Single substitutions in a minibinder against an archaeal SRPBCC domain-containing protein

Target sequence: MESLKFEVKVVAPLGEVYEAWLDTDTIKKWFSPEAHIDPRLEGAYELFFDPKDHDHMSTKGCTITQFKPKELLGFSWKGPDQYAELMNEPTPSTQVKVDFREENGETRLSLEHTGWGEGEQWAEAREWHRSAWEDVLAQLKSFMSGK

Starting binder sequence (63 residues): NRLRRMYIEELKRLSRVMRDYDPEFAEVIDEFIEAIKAGLPTDREMHDFYSASFLYLLRVRHR

Predicted complex (target, then binder):
Amino acid sequence: MESLKFEVKVVAPLGEVYEAWLDTDTIKKWFSPEAHIDPRLEGAYELFFDPKDHDHMSTKGCTITQFKPKELLGFSWKGPDQYAELMNEPTPSTQVKVDFREENGETRLSLEHTGWGEGEQWAEAREWHRSAWEDVLAQLKSFMSGK
Amino acid sequence: NRLRRMYIEELKRLSRVMRDYDPEFAEVIDEFIEAIKAGLPTDREMHDFYSASFLYLLRVRHR
Repeated sequence: MESLKFEVKVVAPLGEVYEAWLDTDTIKKWFSPEAHIDPRLEGAYELFFDPKDHDHMSTKGCTITQFKPKELLGFSWKGPDQYAELMNEPTPSTQVKVDFREENGETRLSLEHTGWGEGEQWAEAREWHRSAWEDVLAQLKSFMSGK
Repeated sequence: NRLRRMYIEELKRLSRVMRDYDPEFAEVIDEFIEAIKAGLPTDREMHDFYSASFLYLLRVRHR
């Protein structure tokens, strides 16, 4: 099934935008209220939307799969609980890749979410994530511009 | 059934988290949980409600 693709202009220097995806104190301002990130290839990339229960509403167990500082960040993904059997079992099957490029002192960010299976449940999961990414990326833009 | 139990647990979790951001909507979630316990919503309705409520949480957390 086709990937999800987004292109976003962020009014902030490339280094700051890149770090907003990796620094746990920063990421909680726009993405998830808690995160555990080890910024290296195969390091943890775990987002927690419920700090009281890390086994739900989270990407616990996900890792960085592509890592080029200030250029590229890729990580495995877990879907929310209504799609958990579909997307997360026996292992997470979708992947997020974020490319960063400098543009006139600002940042152009390209996000691609790949690995969607076939059928109606996969189509619904993908559309849910389209809406979620639209909201999350809008928060990133707002956060970075108000910094 | 297993699906109903799953949504009850997931919606309880979502309501707890939502209460910090929109306690009035957290009450709506609690009412939907009671409807599930009474056997009223279909599987599709439970799925749609949970999915929309989670998207709403992502949006309101930053207000």

The target's site combined helices and loops, with nonpolar side chains (Phe49, Met57, Pro80, Trp128) and acidic ones (Asp50, Asp53, Asp81, Glu124, Asp135). The binder met it with helices 1 and 3 and its C-terminal loop. All structures and binding outcomes described here were predicted computationally, not measured. Each mutant was compared with the current lead, initially the starting design.

(1) Arg44→Asn. Arg44, in binder helix 3, formed a salt bridge with target Glu124. The mutant was predicted to bind far less avidly than the current lead. Asn44 made no stable contact, probably because a short, neutral amide could neither reach the carboxylate nor complement its charge.

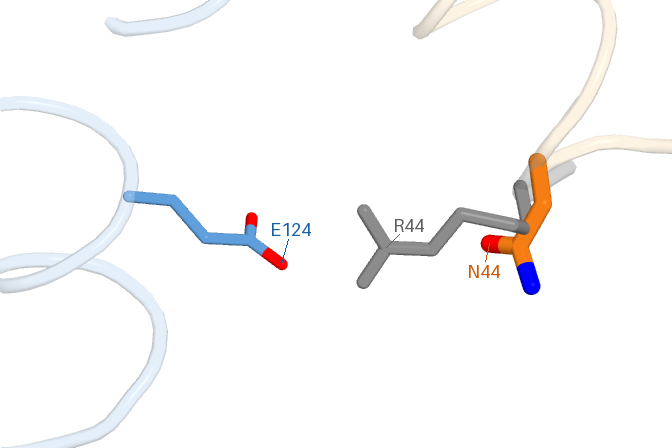
Arg44→Asn near target Glu124, with the old side chain in gray, the new one in orange and target residues in blue. In every panel, a dashed line is a polar contact in that particular model; the discussion ignores those that don't recur across predictions.

(2) Arg59→Leu. Arg59, also in helix 3, paired with target Asp135. With leucine, the predicted hold on the target loosened. Leu59 only grazed Asp135, suggesting that the salt bridge was useful in this background.

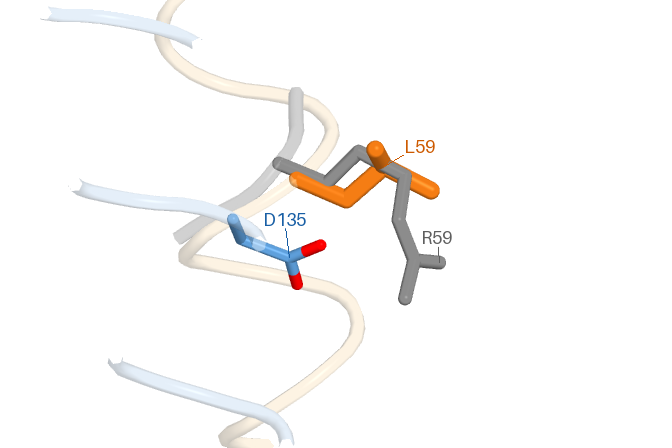
Arg59→Leu beside target Asp135.

(3) His47→Tyr. His47, in helix 3, lay against target Gln82 and Tyr83 and hydrogen-bonded to the latter. The mutant's modelled grip loosened sharply. Tyr47 kept both interactions with Tyr83, but neither it nor binder Tyr7 now packed against Gln82. The larger ring may have disturbed the fit along this target loop.

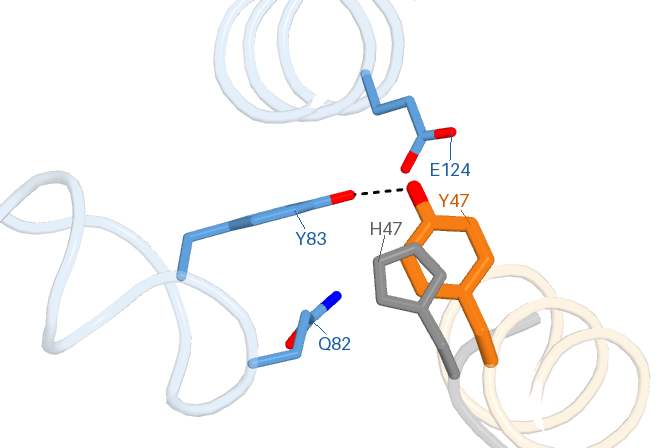
His47→Tyr with target Gln82, Tyr83 and Glu124.

(4) Arg16→Asp. Arg16, in helix 1, formed a salt bridge with target Asp50 and rested against Lys52. The mutant was expected to bind much less avidly than the current lead. No reliable bound arrangement emerged, so its contacts could not be read; charge reversal plausibly replaced attraction to Asp50 with repulsion.

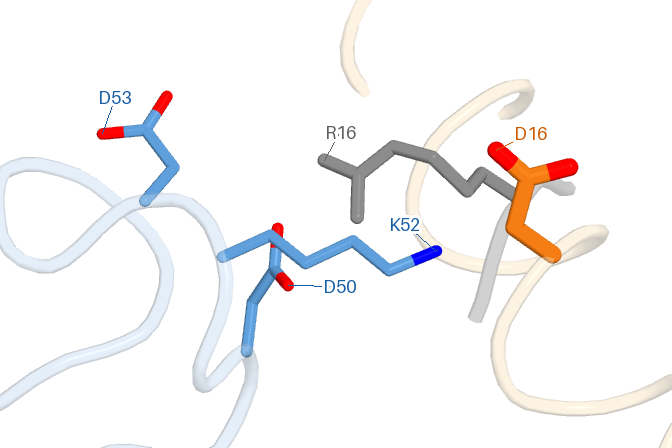
Arg16→Asp with target Asp50, Lys52 and Asp53.

(5) His62→Phe. His62, in the C-terminal loop, hydrogen-bonded to the backbone of target Lys29 and Trp30 and touched Trp30 and Gln139. With phenylalanine, the computed hold tightened. Phe62 gave up the hydrogen bonds and packed against Lys29, Trp30 and Gln139, while binder Arg61 traded target Ser32 and Pro33 for Phe49. A nonpolar ring probably suited the tryptophan and the aliphatic part of the lysine. This mutant became the current lead.

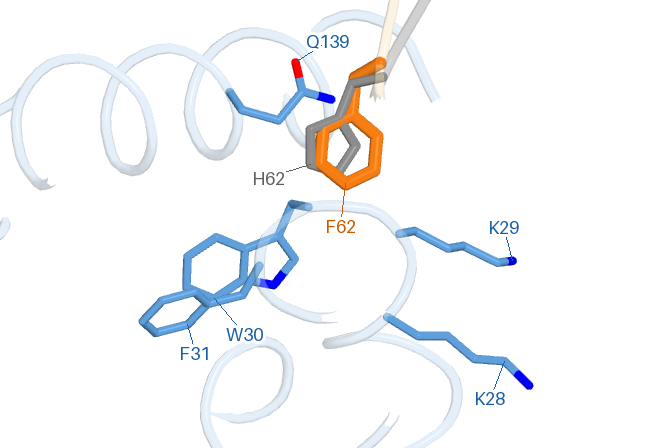
His62→Phe among target Lys28, Lys29, Trp30, Phe31 and Gln139.

(6) Arg13→Leu. Arg13, in helix 1, paired with target Asp53 and leaned on His56. The predicted grip of this mutant loosened. Leu13 still touched both residues, and binder Glu10 gained contact with His56, but the salt bridge was gone. Packing alone apparently could not replace a positive charge beside this acidic loop.

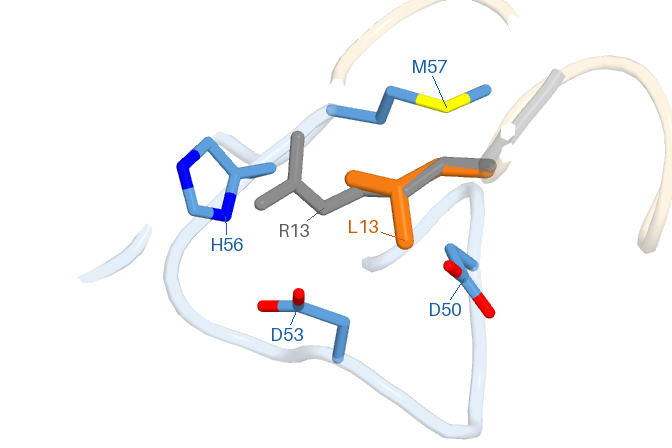
Arg13→Leu with target Asp50, Asp53, His56 and Met57.

(7) Arg16→Lys. In the current lead, Arg16 still engaged target Asp50 and Lys52. The mutant was predicted to bind less avidly. Although positively charged, Lys16 found no lasting partner, suggesting that the reach and forked hydrogen-bonding geometry of arginine mattered as well as its charge.

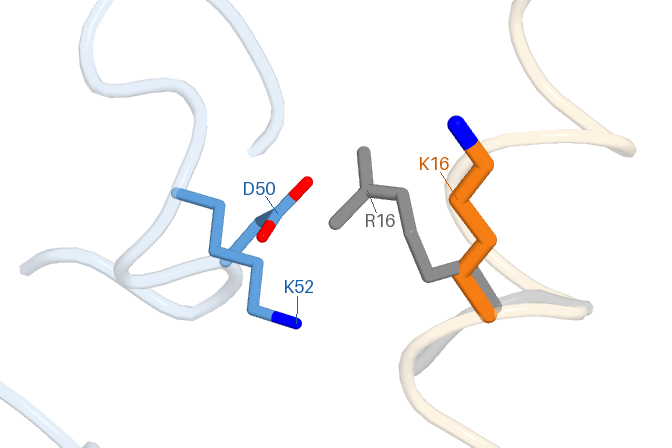
Arg16→Lys near target Asp50 and Lys52.

(8) Phe54→Tyr. Phe54, in helix 3, sat among target Phe49, Met57, Pro80 and Trp128. With tyrosine, the modelled hold was essentially unchanged. Tyr54 kept these contacts except Phe49, and binder Arg61 exchanged Phe49 for Pro33. The ring likely did the work, with little gained from the hydroxyl. Phe54 was retained.

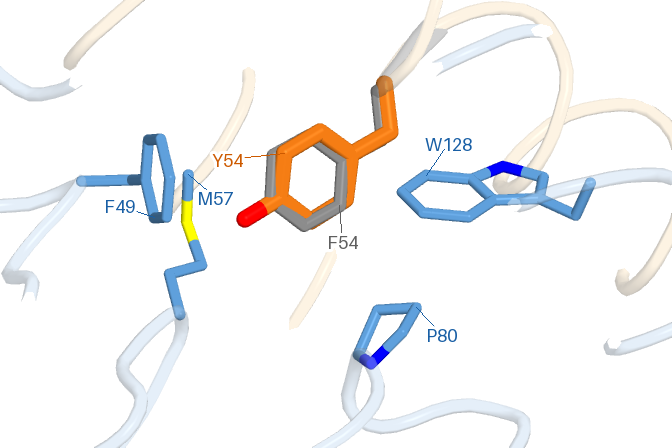
Phe54→Tyr among target Phe49, Met57, Pro80 and Trp128.

(9) Arg16→Gln. This substitution again replaced the arginine that bridged to target Asp50 and adjoined Lys52. The mutant's computed grip loosened. Gln16 made no persistent contact. Neutral glutamine, like lysine, apparently could not reproduce the pairing with Asp50, though both fared better than the acid.

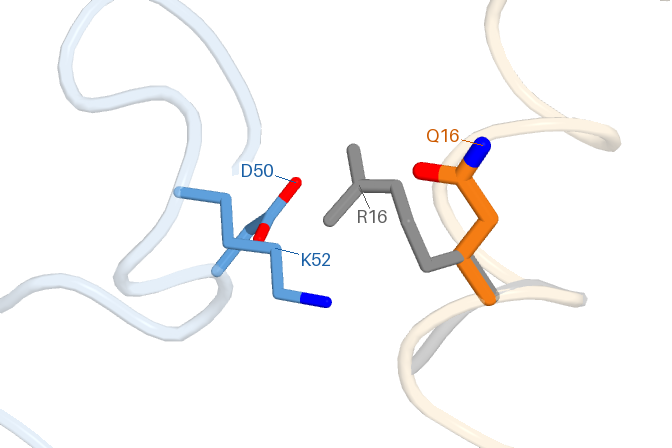
Arg16→Gln near target Asp50 and Lys52.

(10) Tyr7→Trp. Tyr7, in helix 1, only brushed target Gln82 in the current lead. The mutant was expected to bind about as avidly. Trp7 lay more fully against Gln82, but extra contact with this polar residue seemed to be worth little, and the substitution was not kept.

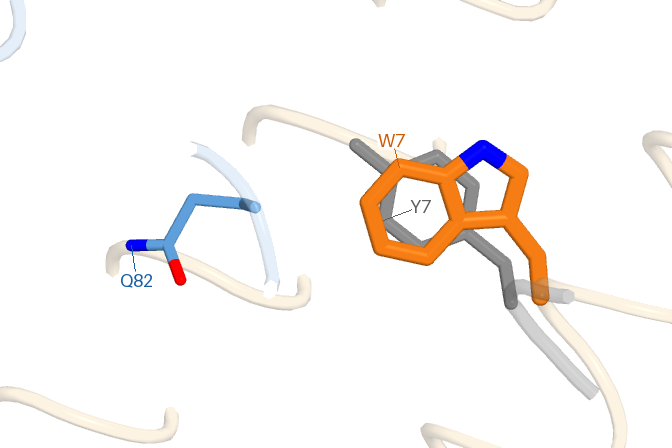
Tyr7→Trp beside target Gln82.

(11) Leu14→Ala. Leu14, in helix 1, made marginal contact with target Met57. With alanine, the predicted hold loosened. Ala14 no longer reached the target, and binder Arg61 lost contact with Phe49. So faint a direct contact hardly explained the result; leucine may also have supported the packing of the binder's own helices.

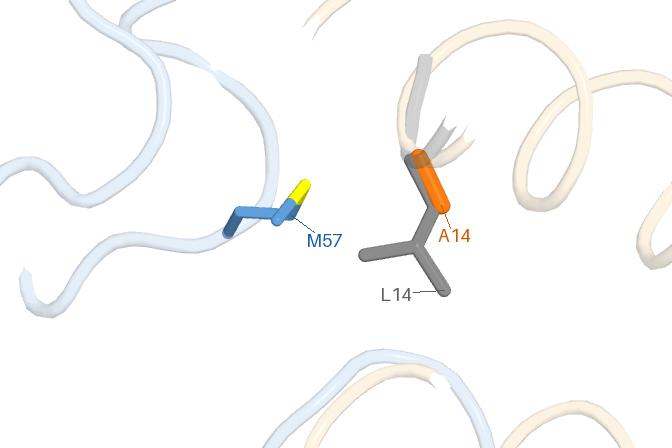
Leu14→Ala near target Met57.

(12) Leu57→Arg. Binder Leu57, in helix 3, lightly touched target Met57. The modelled grip of the mutant loosened greatly. The complex could not be placed with confidence, leaving the cause uncertain, but a long, charged side chain may have been hard to accommodate beside the nonpolar patch.

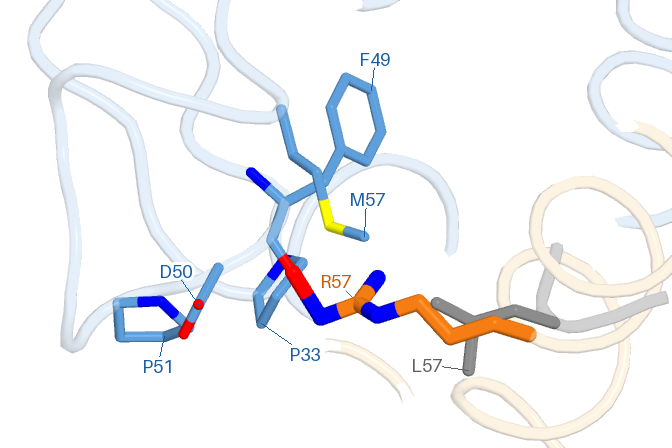
Leu57→Arg with target Pro33, Phe49, Asp50, Pro51 and Met57.

(13) Leu58→Trp. Leu58, in helix 3, nestled against target Phe49 and Ala132. The mutant was predicted to bind far less avidly than the current lead. Trp58 touched Phe49, Asp135, Val136 and Gln139 and hydrogen-bonded to the Phe31 backbone, while binder Phe62 gained Ser32 and Pro33. However, binder Arg61 lost its own bond to Phe31, and Phe54 lost Phe49. The bulky indole probably made its contacts by displacing its neighbours.

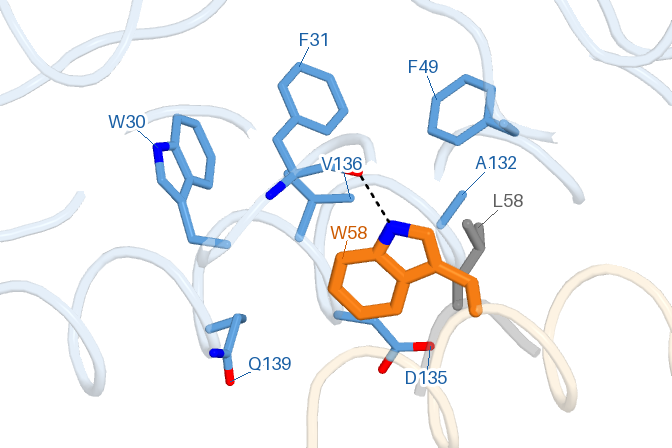
Leu58→Trp with target Trp30, Phe31, Phe49, Ala132, Asp135, Val136 and Gln139.

(14) Arg61→Asn. Arg61, late in helix 3, hydrogen-bonded to the backbone of target Phe31 and lay against Phe49. With asparagine, the computed hold loosened. Asn61 lacked that bond and only skimmed Pro33 and Phe49, although binder Phe62 gained Lys28 and Ser32. A short, polar side chain probably covered this nonpolar surface poorly.

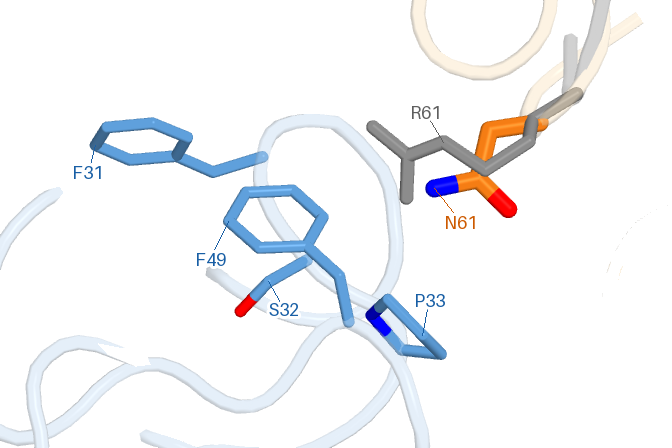
Arg61→Asn with target Phe31, Ser32, Pro33 and Phe49.

(15) Met6→Lys. Met6, in helix 1, had no consistent contact with the target. The mutant's predicted grip tightened. Lys6 only grazed target Asp81 and Gln82, and binder Arg13 lost its salt bridge to Asp53, so the contacts did not account for the gain. The added charge may have eased repulsion between binder Glu10 and target Asp81. This mutant became the current lead.

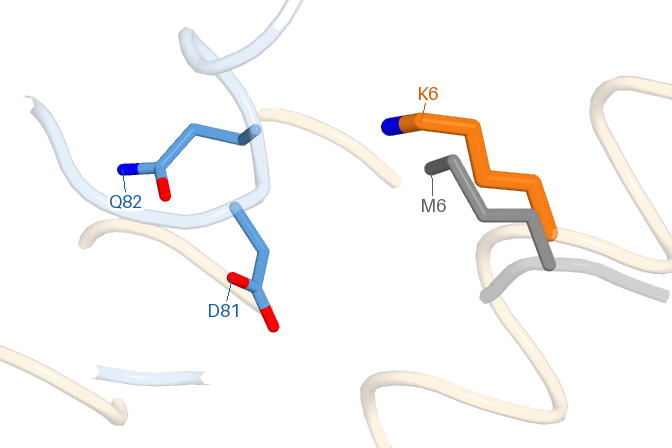
Met6→Lys near target Asp81 and Gln82.

(16) Arg59→Leu. The substitution recurred in a background carrying Lys6 and Phe62, where Arg59 both touched and paired with target Asp135. This time the mutant was expected to bind about as avidly as the current lead. Leu59 made no stable contact, so the value of the salt bridge appeared to depend on the rest of the binder. Arg59 was retained.

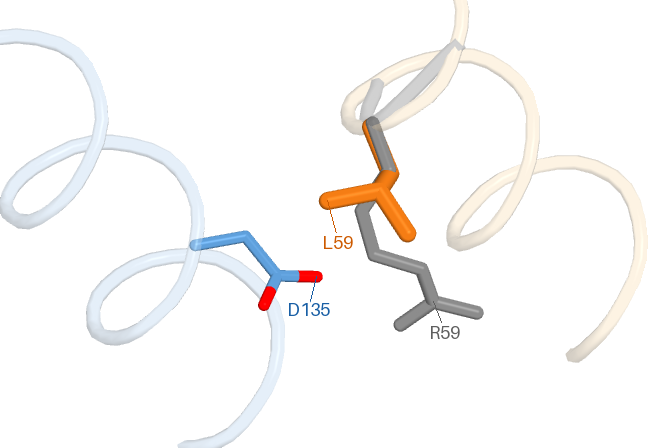
Arg59→Leu beside target Asp135.

(17) Arg61→Met. Arg61 still bonded to the backbone of target Phe31 and contacted Phe49. With methionine, the modelled hold tightened. Met61 gave up both interactions and settled against Pro33. Binder Arg13 regained its salt bridge to Asp53, binder Arg13 and Val17 reached target Met57, and Phe54 lost Phe49. Since asparagine also lacked the hydrogen bond, the difference probably lay in methionine's longer, nonpolar side chain. This mutant became the current lead.

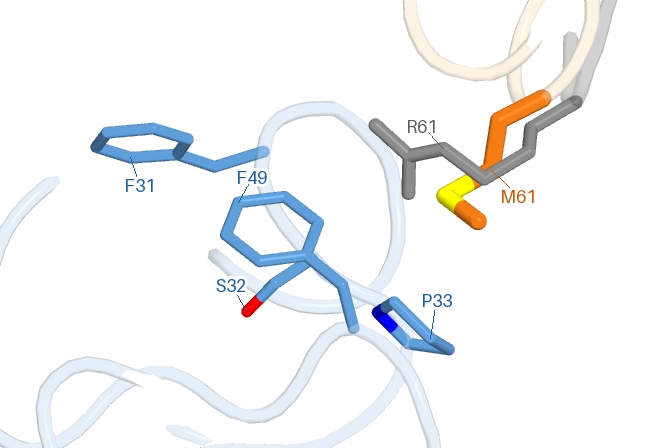
Arg61→Met with target Phe31, Ser32, Pro33 and Phe49.

(18) Phe54→Trp. Phe54 now contacted target Met57, Pro80 and Trp128. The computed grip of the mutant neither tightened nor loosened appreciably. Trp54 added Phe49, while binder Leu58 lost Trp128, changes that may have offset each other. The larger ring, like tyrosine, was tolerated but not adopted.

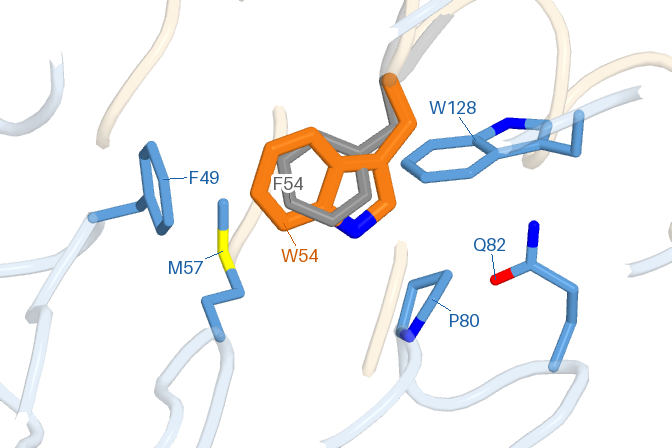
Phe54→Trp with target Phe49, Met57, Pro80, Gln82 and Trp128.

(19) Glu24→Gly. Glu24, in helix 2, made no regular contact with the target. The mutant was predicted to bind about as avidly as the current lead. Gly24 made none either, consistent with a position outside the interface, and the substitution was not kept.

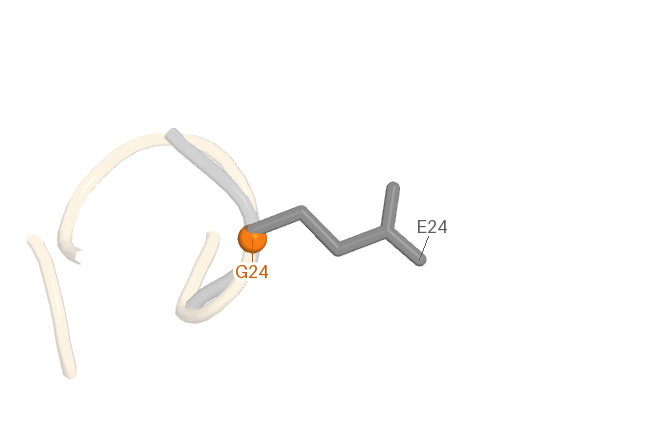
Glu24→Gly, with no target residue close enough to be drawn.

The best design overall carried Met6→Lys + Arg61→Met + His62→Phe. It had a confidently modelled interface and was predicted to bind far more avidly than the starting design.

Final binder sequence: NRLRRKYIEELKRLSRVMRDYDPEFAEVIDEFIEAIKAGLPTDREMHDFYSASFLYLLRVMFR

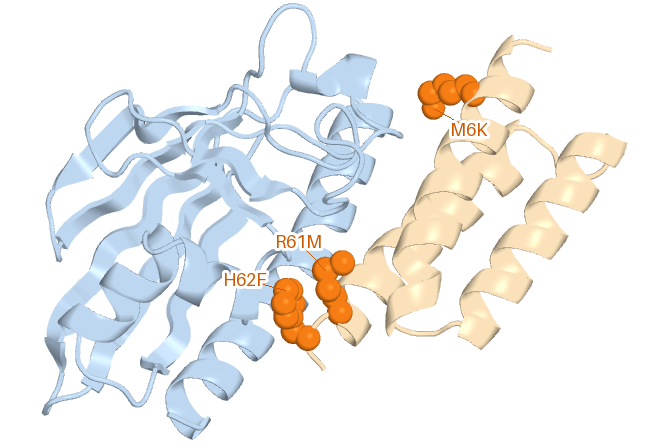
The final complex, with the target in pale blue, the binder in pale orange and side chains that differ from the start as orange spheres.

For this target, the predictions favored a closely fitted nonpolar centre. Binder position 54 accepted any of the aromatic rings tried against target Met57, Pro80 and Trp128, flanked by the untested Leu55 and by Leu58 against Phe49, Trp128 and Ala132. Near the C-terminus, they favored nonpolar packing over backbone hydrogen bonds: methionine at 61 against target Pro33, and phenylalanine at 62 against the stretch from Lys28 to Pro33 and against Gln139.

Around this centre, they favored positive charge facing the target's acids: Arg44 at Glu124, Arg13 at Asp53 and Asp81, and specifically arginine at 16 for Asp50. Lys6 helped for less certain reasons, and Arg59 at Asp135 mattered in only one background. They also favored keeping His47 against target Gln82 and Tyr83, and leucine at 14 and 57 despite little direct contact. The largest predicted losses came from removing Arg44, placing an acid at 16 or arginine at 57, and introducing larger rings at 47 or 58.